Shaping a minibinder for a MaoC-like protein

The target is a bacterial MaoC-like domain-containing protein, and this sequence may be one domain of it: MQSVDVNELENFKGKDMGHSDWMQIDQNRINQFADATNDHQWIHINEEKAKAELPTKSTIAHGFLSLSLSVPLSAKIWTITGAKMIINYGLNKVRFINMVPVNSKVRMAVKINEVNKLDNGGTQVISEATLEIEGQDKPAYVAETIMVAFP

The binder is a helical miniprotein of 91 residues, which starts as: GITEQEVKDKIDALNITAAQKAKLHAMATAAFAETDPKEHRHAMAMVMVDVINYIDENDAGMTEEEKKQLLVDLAGGDEKALELTIILLGQ

Modelled complex:
């Protein structure tokens, strides 16, 4: 894990920050997300039907479950220090590319694309976040994320 | 129905990269080698999902109606394959 002082963020424009460790997404986690969101579509929770009828031969994680992991996984790659406040401002875009079968291992890869000083005293960091799936060439998604750090 | 060659011809007409066309060709070859109708349907659903993903990745200039018609054509009358593809695209 790498720490970057808020006043040094501009030095990281274009930098590949690396990736997190692998994390397994098990059925219990998928079921908890389904309960939290009321999204109980059979592809996520019905193990027998998913095994029989999906090309993955298994349930799959919700796309938004996988996206929600970007925050904790990115925090294991790098952090901003010396800031009084860090705001997750959202995403410019996300493109879901591949399904995440149950019990897959995933990891986040982060590259900083832009670092912009704002008129309000914040520093905006725009990153490319890629959620990789162990053993697969195509990632689960690619997203452009936005953080703003205030010293 | 749709033939393997017709699927490959439709893939070749797409404004996507040569590497992406090659991957879709390999997937189509594998799909049409399946003798189990259920396995063929699953493999074709994956081809159709990846076709849409590659079109979107390349910003290939297709309207939503054109994408829909392409999926209908690729499904070749297999309504279960089309339904499965739509479900998987909406994950």
């Amino acid at each position: 894990m790498q720490s970057v002082d808020v006043n040094e963020l501009e030095n990281f424009k274009g930098k590949d920050m690396g990736h997190s460790d692998w994390m397994q997404i098990d059925q219990n986690r998928i079921n908890q997300f389904a309960d939290a969101t009321n999204d109980h579509q059979w592809i996520h929770i019905n193990e027998e039907k998913a095994k029989a009828e999906l090309p993955t031969k298994s349930t799959i994680a919700h796309g938004f479950l996988s996206l929600s992991l970007s925050v904790p996984l990115s925090a294991k790659i790098w952090t901003i220090t010396g800031a009084k406040m860090i705001i997750n401002y959202g995403l410019n875009k996300v493109r879901f590319i591949n399904m995440v079968p149950v019990n897959s291992k995933v990891r986040m890869a982060v590259k900083i694309n832009e670092v912009n000083k704002l008129d309000n005293g914040g520093t905006q960091v725009i990153s490319e976040a890629t959620l990789e799936i162990e053993g697969q060439d195509k990632p689960a998604y690619v997203a452009e994320t936005i953080m703003v750090a205030f010293p | 129905g749709i033939t393997e060659q017709e699927v490959k011809d439709k893939i070749d007409a797409l404004n996507i990269t040569a590497a992406q066309k090659a991957k879709l060709h390999a997937m189509a070859t594998a799909a049409f080698a399946e003798t189990d109708p259920k396995e063929h349907r699953h493999a074709m659903a994956m081809v159709m999902v990846d076709v849409i993903n590659y079109i979107d990745e390349n910003d290939a200039g297709m309207t939503e109606e054109e994408k829909k018609q392409l999926l209908v054509d690729l499904a070749g009358g297999d309504e279960k394959a089309l339904e499965l593809t739509i479900i998987l695209l909406g994950q």

The site on the target combines nonpolar residues, including Trp42, Ile43, Leu54, Pro55 and Met99, with charged ones such as Glu53, Lys57, Arg95, Asp137 and Lys138. Much of it lies in loops.

Nothing here is measured: every structure and outcome is a computed prediction. Each step changes the best design so far, called the parent, and is compared with it.

Q: What happens with arginine in place of Lys38, in the binder's third helix?

A: The variant is expected to bind about as well as the parent. Lys38 hydrogen bonds to the backbone of the target's Ala52, whereas arginine only grazes that residue. This suggests the bond contributes little. Lysine stays.

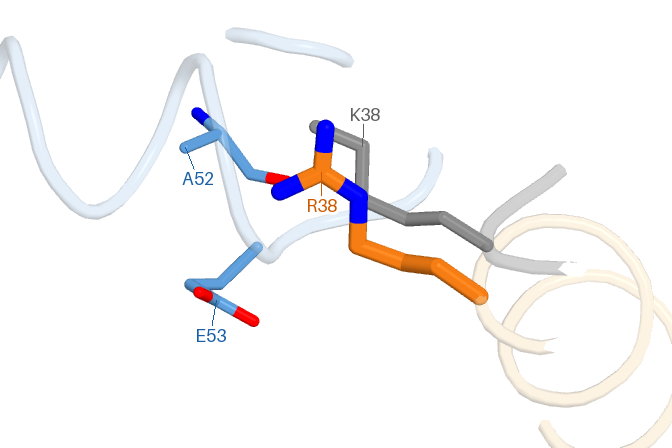
Arginine in place of Lys38, with the old side chain gray, the new one orange and the target's Ala52 and Glu53 blue. These views use one predicted model apiece and draw its polar contacts as dashes; only those that persist from model to model count as bonds in the text.

Q: How does the binder fare with tryptophan in place of Glu57, in helix 3, and phenylalanine in place of Leu88, in helix 5?

A: It is expected to be a weaker binder. In the parent, Glu57 brushes the target's Arg95, and Leu88 rests against its Pro55 and Met99. The variant cannot be placed reliably on the target. Either aromatic ring might be too bulky, but there are no trustworthy new contacts to check. Both changes are dropped.

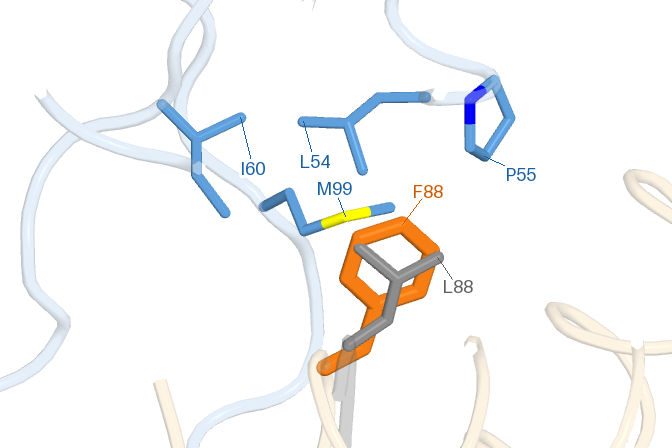
Phenylalanine in place of Leu88, with the target's Leu54, Pro55, Ile60 and Met99.

Q: What about histidine in place of Asp50, in helix 3, with valine in place of Leu88?

A: A weaker binder is expected, so the parent stands. The changes remove Asp50's salt bridge to the target's Lys138 and shorten the side chain that meets its Pro55 and Met99. The modelled binding arrangement is again uncertain, and neither change can be blamed alone.

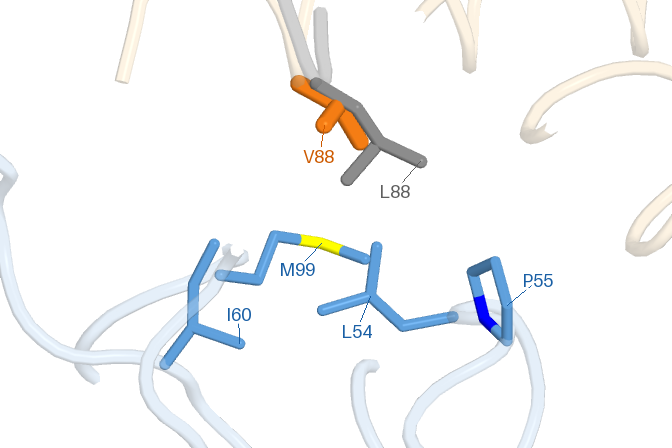
Valine in place of Leu88, with the target's Leu54, Pro55, Ile60 and Met99.

Q: What does glutamate in place of Lys23, in helix 2, do?

A: The result is expected to be a stronger binder. Lys23 has no lasting contact with the target, while glutamate forms a salt bridge with the target's Lys138. Offering a negative charge to this positive side chain probably explains the gain. This design becomes the parent.

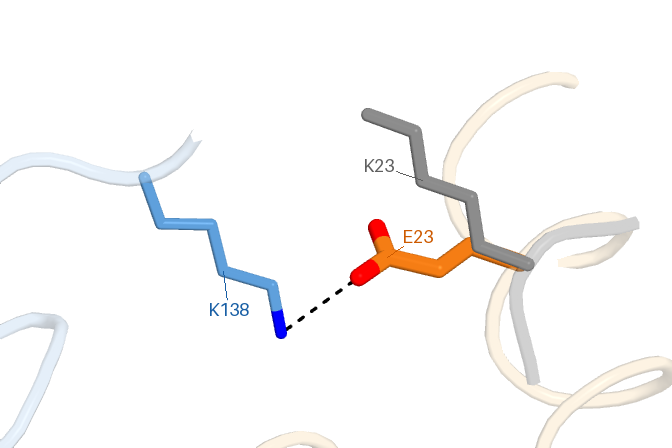
Glutamate in place of Lys23, with the target's Lys138.

Q: What follows from lysine in place of His42, in helix 3, and arginine in place of Gln91, at the binder's tail?

A: Predicted binding is about the same. Lys42 lies against the target's Glu53, Leu54 and Pro55 as histidine does, but its hydrogen bond moves from the backbone of Glu53 to that of Ala52. Arg91 retains the backbone bond to the target's Gly63 and the contact with Met99, adding packing against Ile60 and a bond to Ile97's backbone.

Elsewhere, binder Glu57 gains a salt bridge to target Arg95 and binder Ile87 meets target Gln41, while binder Glu39 loses its bridge to target Lys57. Gains and losses may cancel. Neither change is kept.

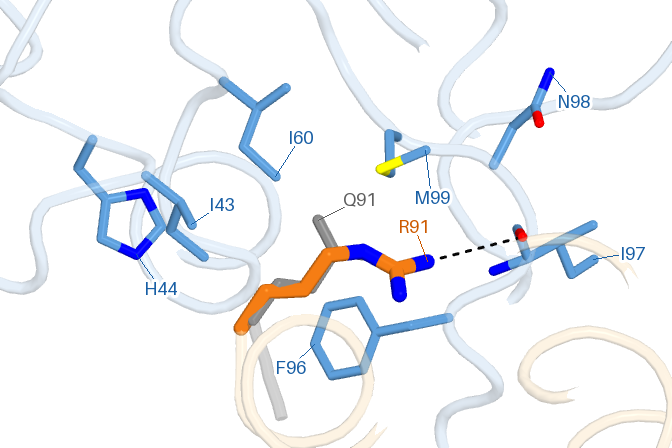
Arginine in place of Gln91, with target residues including Ile60, Ile97 and Met99.

Q: Within helix 5, what is the effect of tyrosine in place of Leu84 and leucine in place of Ile87?

A: The variant is expected to be a comparable binder. Position 84 leaves the target's Pro55 for Trp42 and Glu53, hydrogen bonding to the latter. Position 87 keeps the target's Ile43 and adds Gln41 and Trp42, while binder Leu88 picks up target Leu54. More contacts do not necessarily make a better design, and the parent is retained.

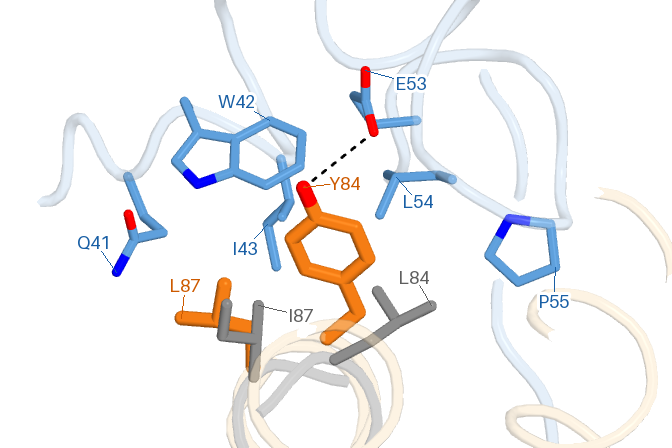
Tyrosine in place of Leu84 and leucine in place of Ile87, with target residues including Gln41, Trp42, Ile43 and Glu53.

Q: Suppose helix 3 has leucine in place of both Val49 and Asp50. What then?

A: This is expected to be a stronger binder. Val49 makes no consistent contact, whereas Leu49 just reaches the target's Met99. Leu50 trades aspartate's salt bridge for packing against the target's Lys138. Lysine has a long hydrocarbon stem, so leucine may suit it while the binder's Glu23 pairs with the charged tip. The credit cannot be divided between the changes, and both carry forward.

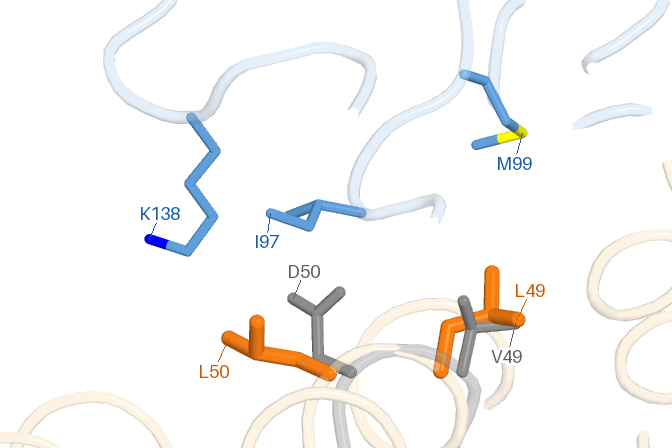
Leucine in place of Val49 and Asp50, with the target's Ile97, Met99 and Lys138.

Q: How does isoleucine in place of Ala45, in helix 3, compare?

A: A stronger binder is expected, and it becomes the parent. Alanine has no stable contact, but isoleucine reaches the ring of the target's Pro55, plausibly filling a nonpolar gap. Other adjustments may help: binder Leu49 settles against target Met99, binder Asn53 hydrogen bonds to target Arg95, and binder Lys80 forms a salt bridge with target Glu53. The binder's His42 stops packing against that glutamate.

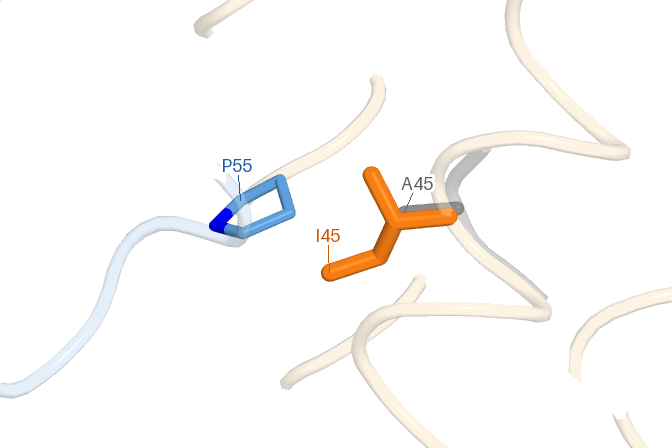
Isoleucine in place of Ala45, with the target's Pro55.

Q: What comes of serine in place of Leu84?

A: The design is expected to be a weaker binder. In this parent, Leu84 leans on the target's Trp42, while small, polar serine only skims Trp42 and Glu53. The bridge from binder Lys80 to target Glu53 also disappears. New packing by binder Lys38, His42 and Ile87, against target Ala52, Lys57 and Gln41 respectively, apparently cannot compensate. Leucine stays.

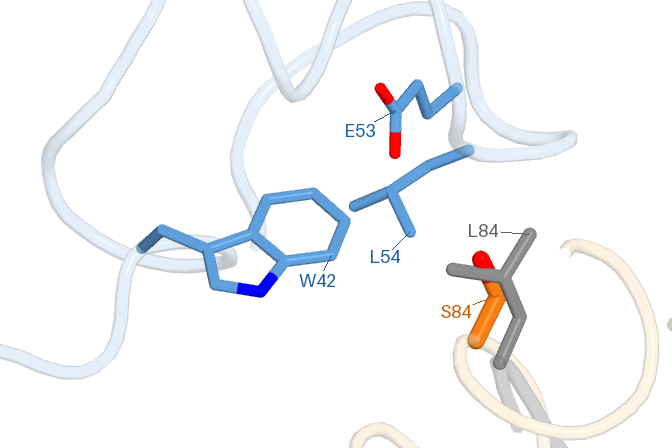
Serine in place of Leu84, with the target's Trp42, Glu53 and Leu54.

Q: What happens with lysine in place of Glu23, restoring the starting residue?

A: A weaker binder is expected. The salt bridge to the target's Lys138 goes, and lysine finds no regular partner. Glu23 sits near the target's Asp137, also negative, but the bridge seems worth that repulsion. Glutamate is kept.

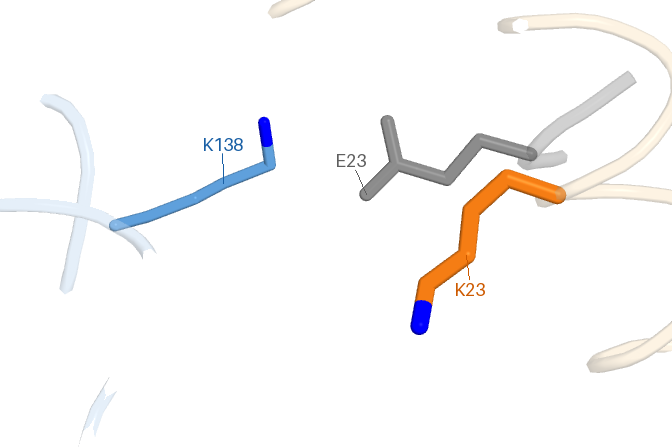
Lysine in place of Glu23, with the target's Lys138.

Q: And arginine in place of Glu23?

A: This too is expected to be a weaker binder, and is set aside. Arginine reverses glutamate's relationships, forming a salt bridge with the target's Asp137 while bringing positive charge close to its Lys138. The two bridges appear unequal, with Lys138 the more useful partner.

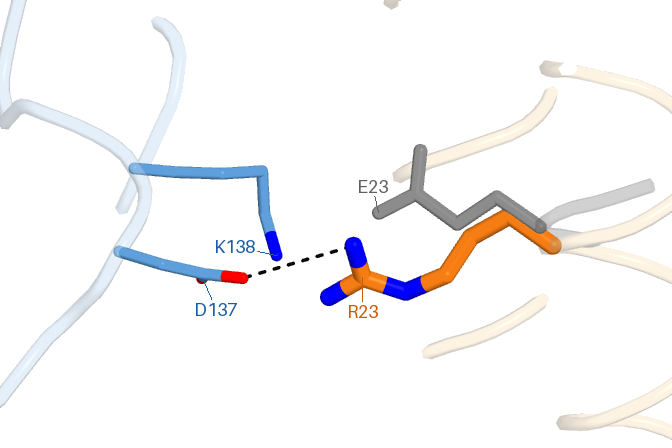
Arginine in place of Glu23, with the target's Asp137 and Lys138.

Q: How do valine in place of Leu50 and tryptophan in place of Glu57 fare together?

A: They are expected to give a weaker binder. The shorter valine scarcely reaches the target's Lys138, which leucine packs against. Tryptophan still lies against the target's Arg95 but cannot form the salt bridge Glu57 makes in this parent. Either loss could matter, and neither change is adopted.

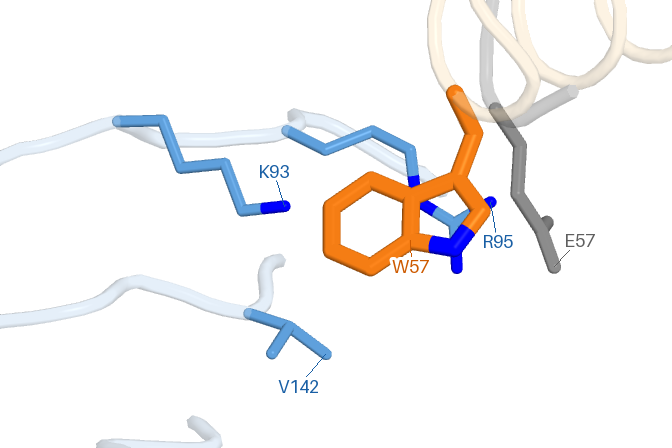
Tryptophan in place of Glu57, with the target's Lys93, Arg95 and Val142.

Q: What does leucine in place of Glu23 do?

A: The variant is expected to be a weaker binder. Leucine avoids repelling the target's Asp137, but forfeits the bridge to Lys138 and makes no persistent contact. Since a neutral residue also falls short, glutamate probably contributes attraction beyond simply removing a positive charge. Glu23 remains.

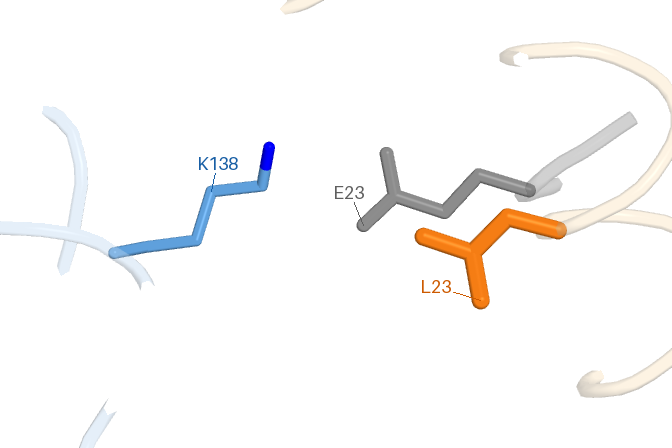
Leucine in place of Glu23, with the target's Lys138.

Q: What is the effect of phenylalanine in place of His42?

A: Binding is expected to stay about level. Phenylalanine gives up histidine's hydrogen bond to the backbone of the target's Glu53, keeps the packing against Leu54 and Pro55, and extends it to Glu53 and Lys57. Broader packing may offset the missing bond. The parent is unchanged.

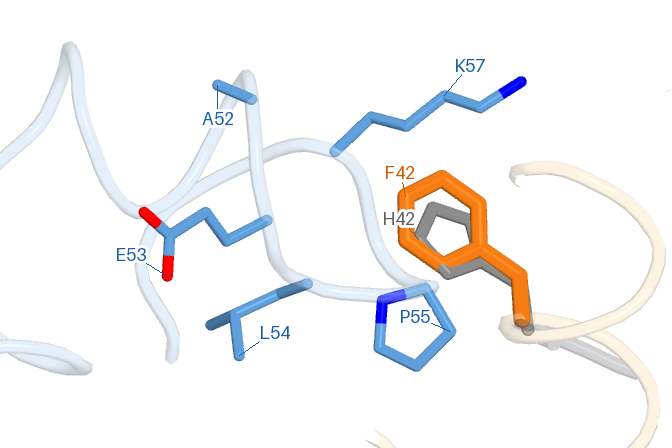
Phenylalanine in place of His42, with the target's Ala52, Glu53, Leu54, Pro55 and Lys57.

Q: How does lysine in place of His42 fare on its own?

A: A similar binder is expected, so histidine stays. Lysine bonds to the backbone of the target's Ala52 instead of Glu53, and packs against Glu53 as well as Leu54 and Pro55. Binder Lys38 loses its own bond to Ala52, while binder Leu88 gains contact with target Ile43. All three residues tried at position 42 cover the target's Leu54 and Pro55, which may be what matters there.

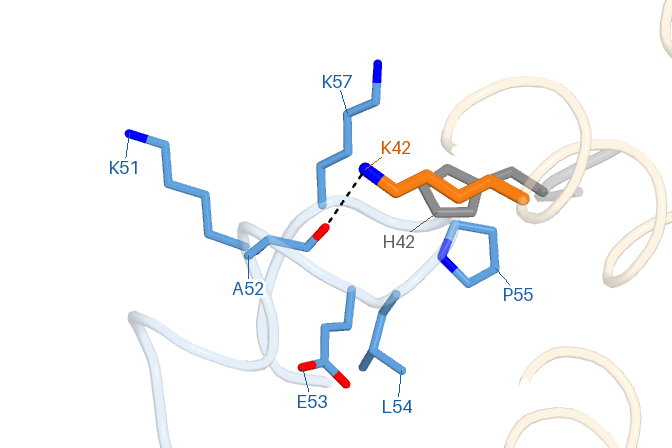
Lysine in place of His42, with target residues including Ala52, Glu53, Leu54 and Pro55.

The best design overall has glutamate in place of Lys23, isoleucine in place of Ala45, and leucine in place of both Val49 and Asp50. It is expected to be a far stronger binder than the start, and its interface is predicted with confidence.

Its sequence is: GITEQEVKDKIDALNITAAQKAELHAMATAAFAETDPKEHRHAMIMVMLLVINYIDENDAGMTEEEKKQLLVDLAGGDEKALELTIILLGQ

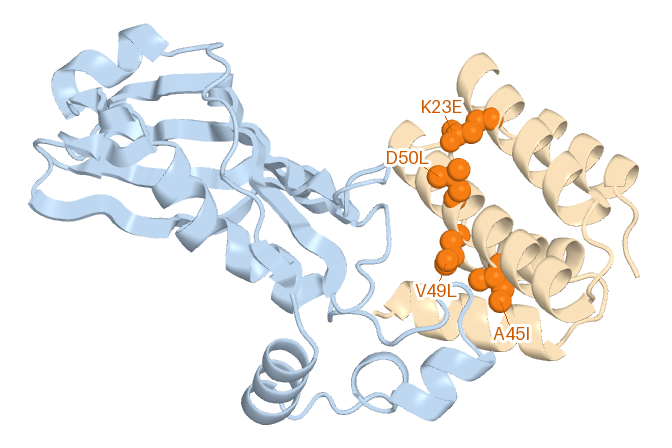
The final complex, with the target pale blue, the binder pale orange and the side chains that differ from the start as orange spheres.

The predictions favor nonpolar side chains on binder helices 3 and 5. Ile45, Met46, Leu49 and Leu88 together cover the target's Pro55 and Met99, while Leu84 and Ile87 meet its Trp42 and Ile43. Leu50 lies against the target's Lys138, though its benefit is seen only together with Leu49.

They also favor matched charges, most clearly glutamate at binder position 23 for the target's Lys138. Binder Glu39, Glu57 and Lys80 pair with target Lys57, Arg95 and Glu53 respectively, and binder Asn53, Tyr54 and Gln91 add hydrogen bonds, although no step isolates these contributions. Position 42 accepts histidine, phenylalanine or lysine, and position 38 lysine or arginine.

The predictions argue against lysine, arginine or leucine at binder position 23, alanine at 45 and serine at 84. Tryptophan at 57, histidine or valine at 50, and phenylalanine or valine at 88 also call for caution, though each appears only alongside another change.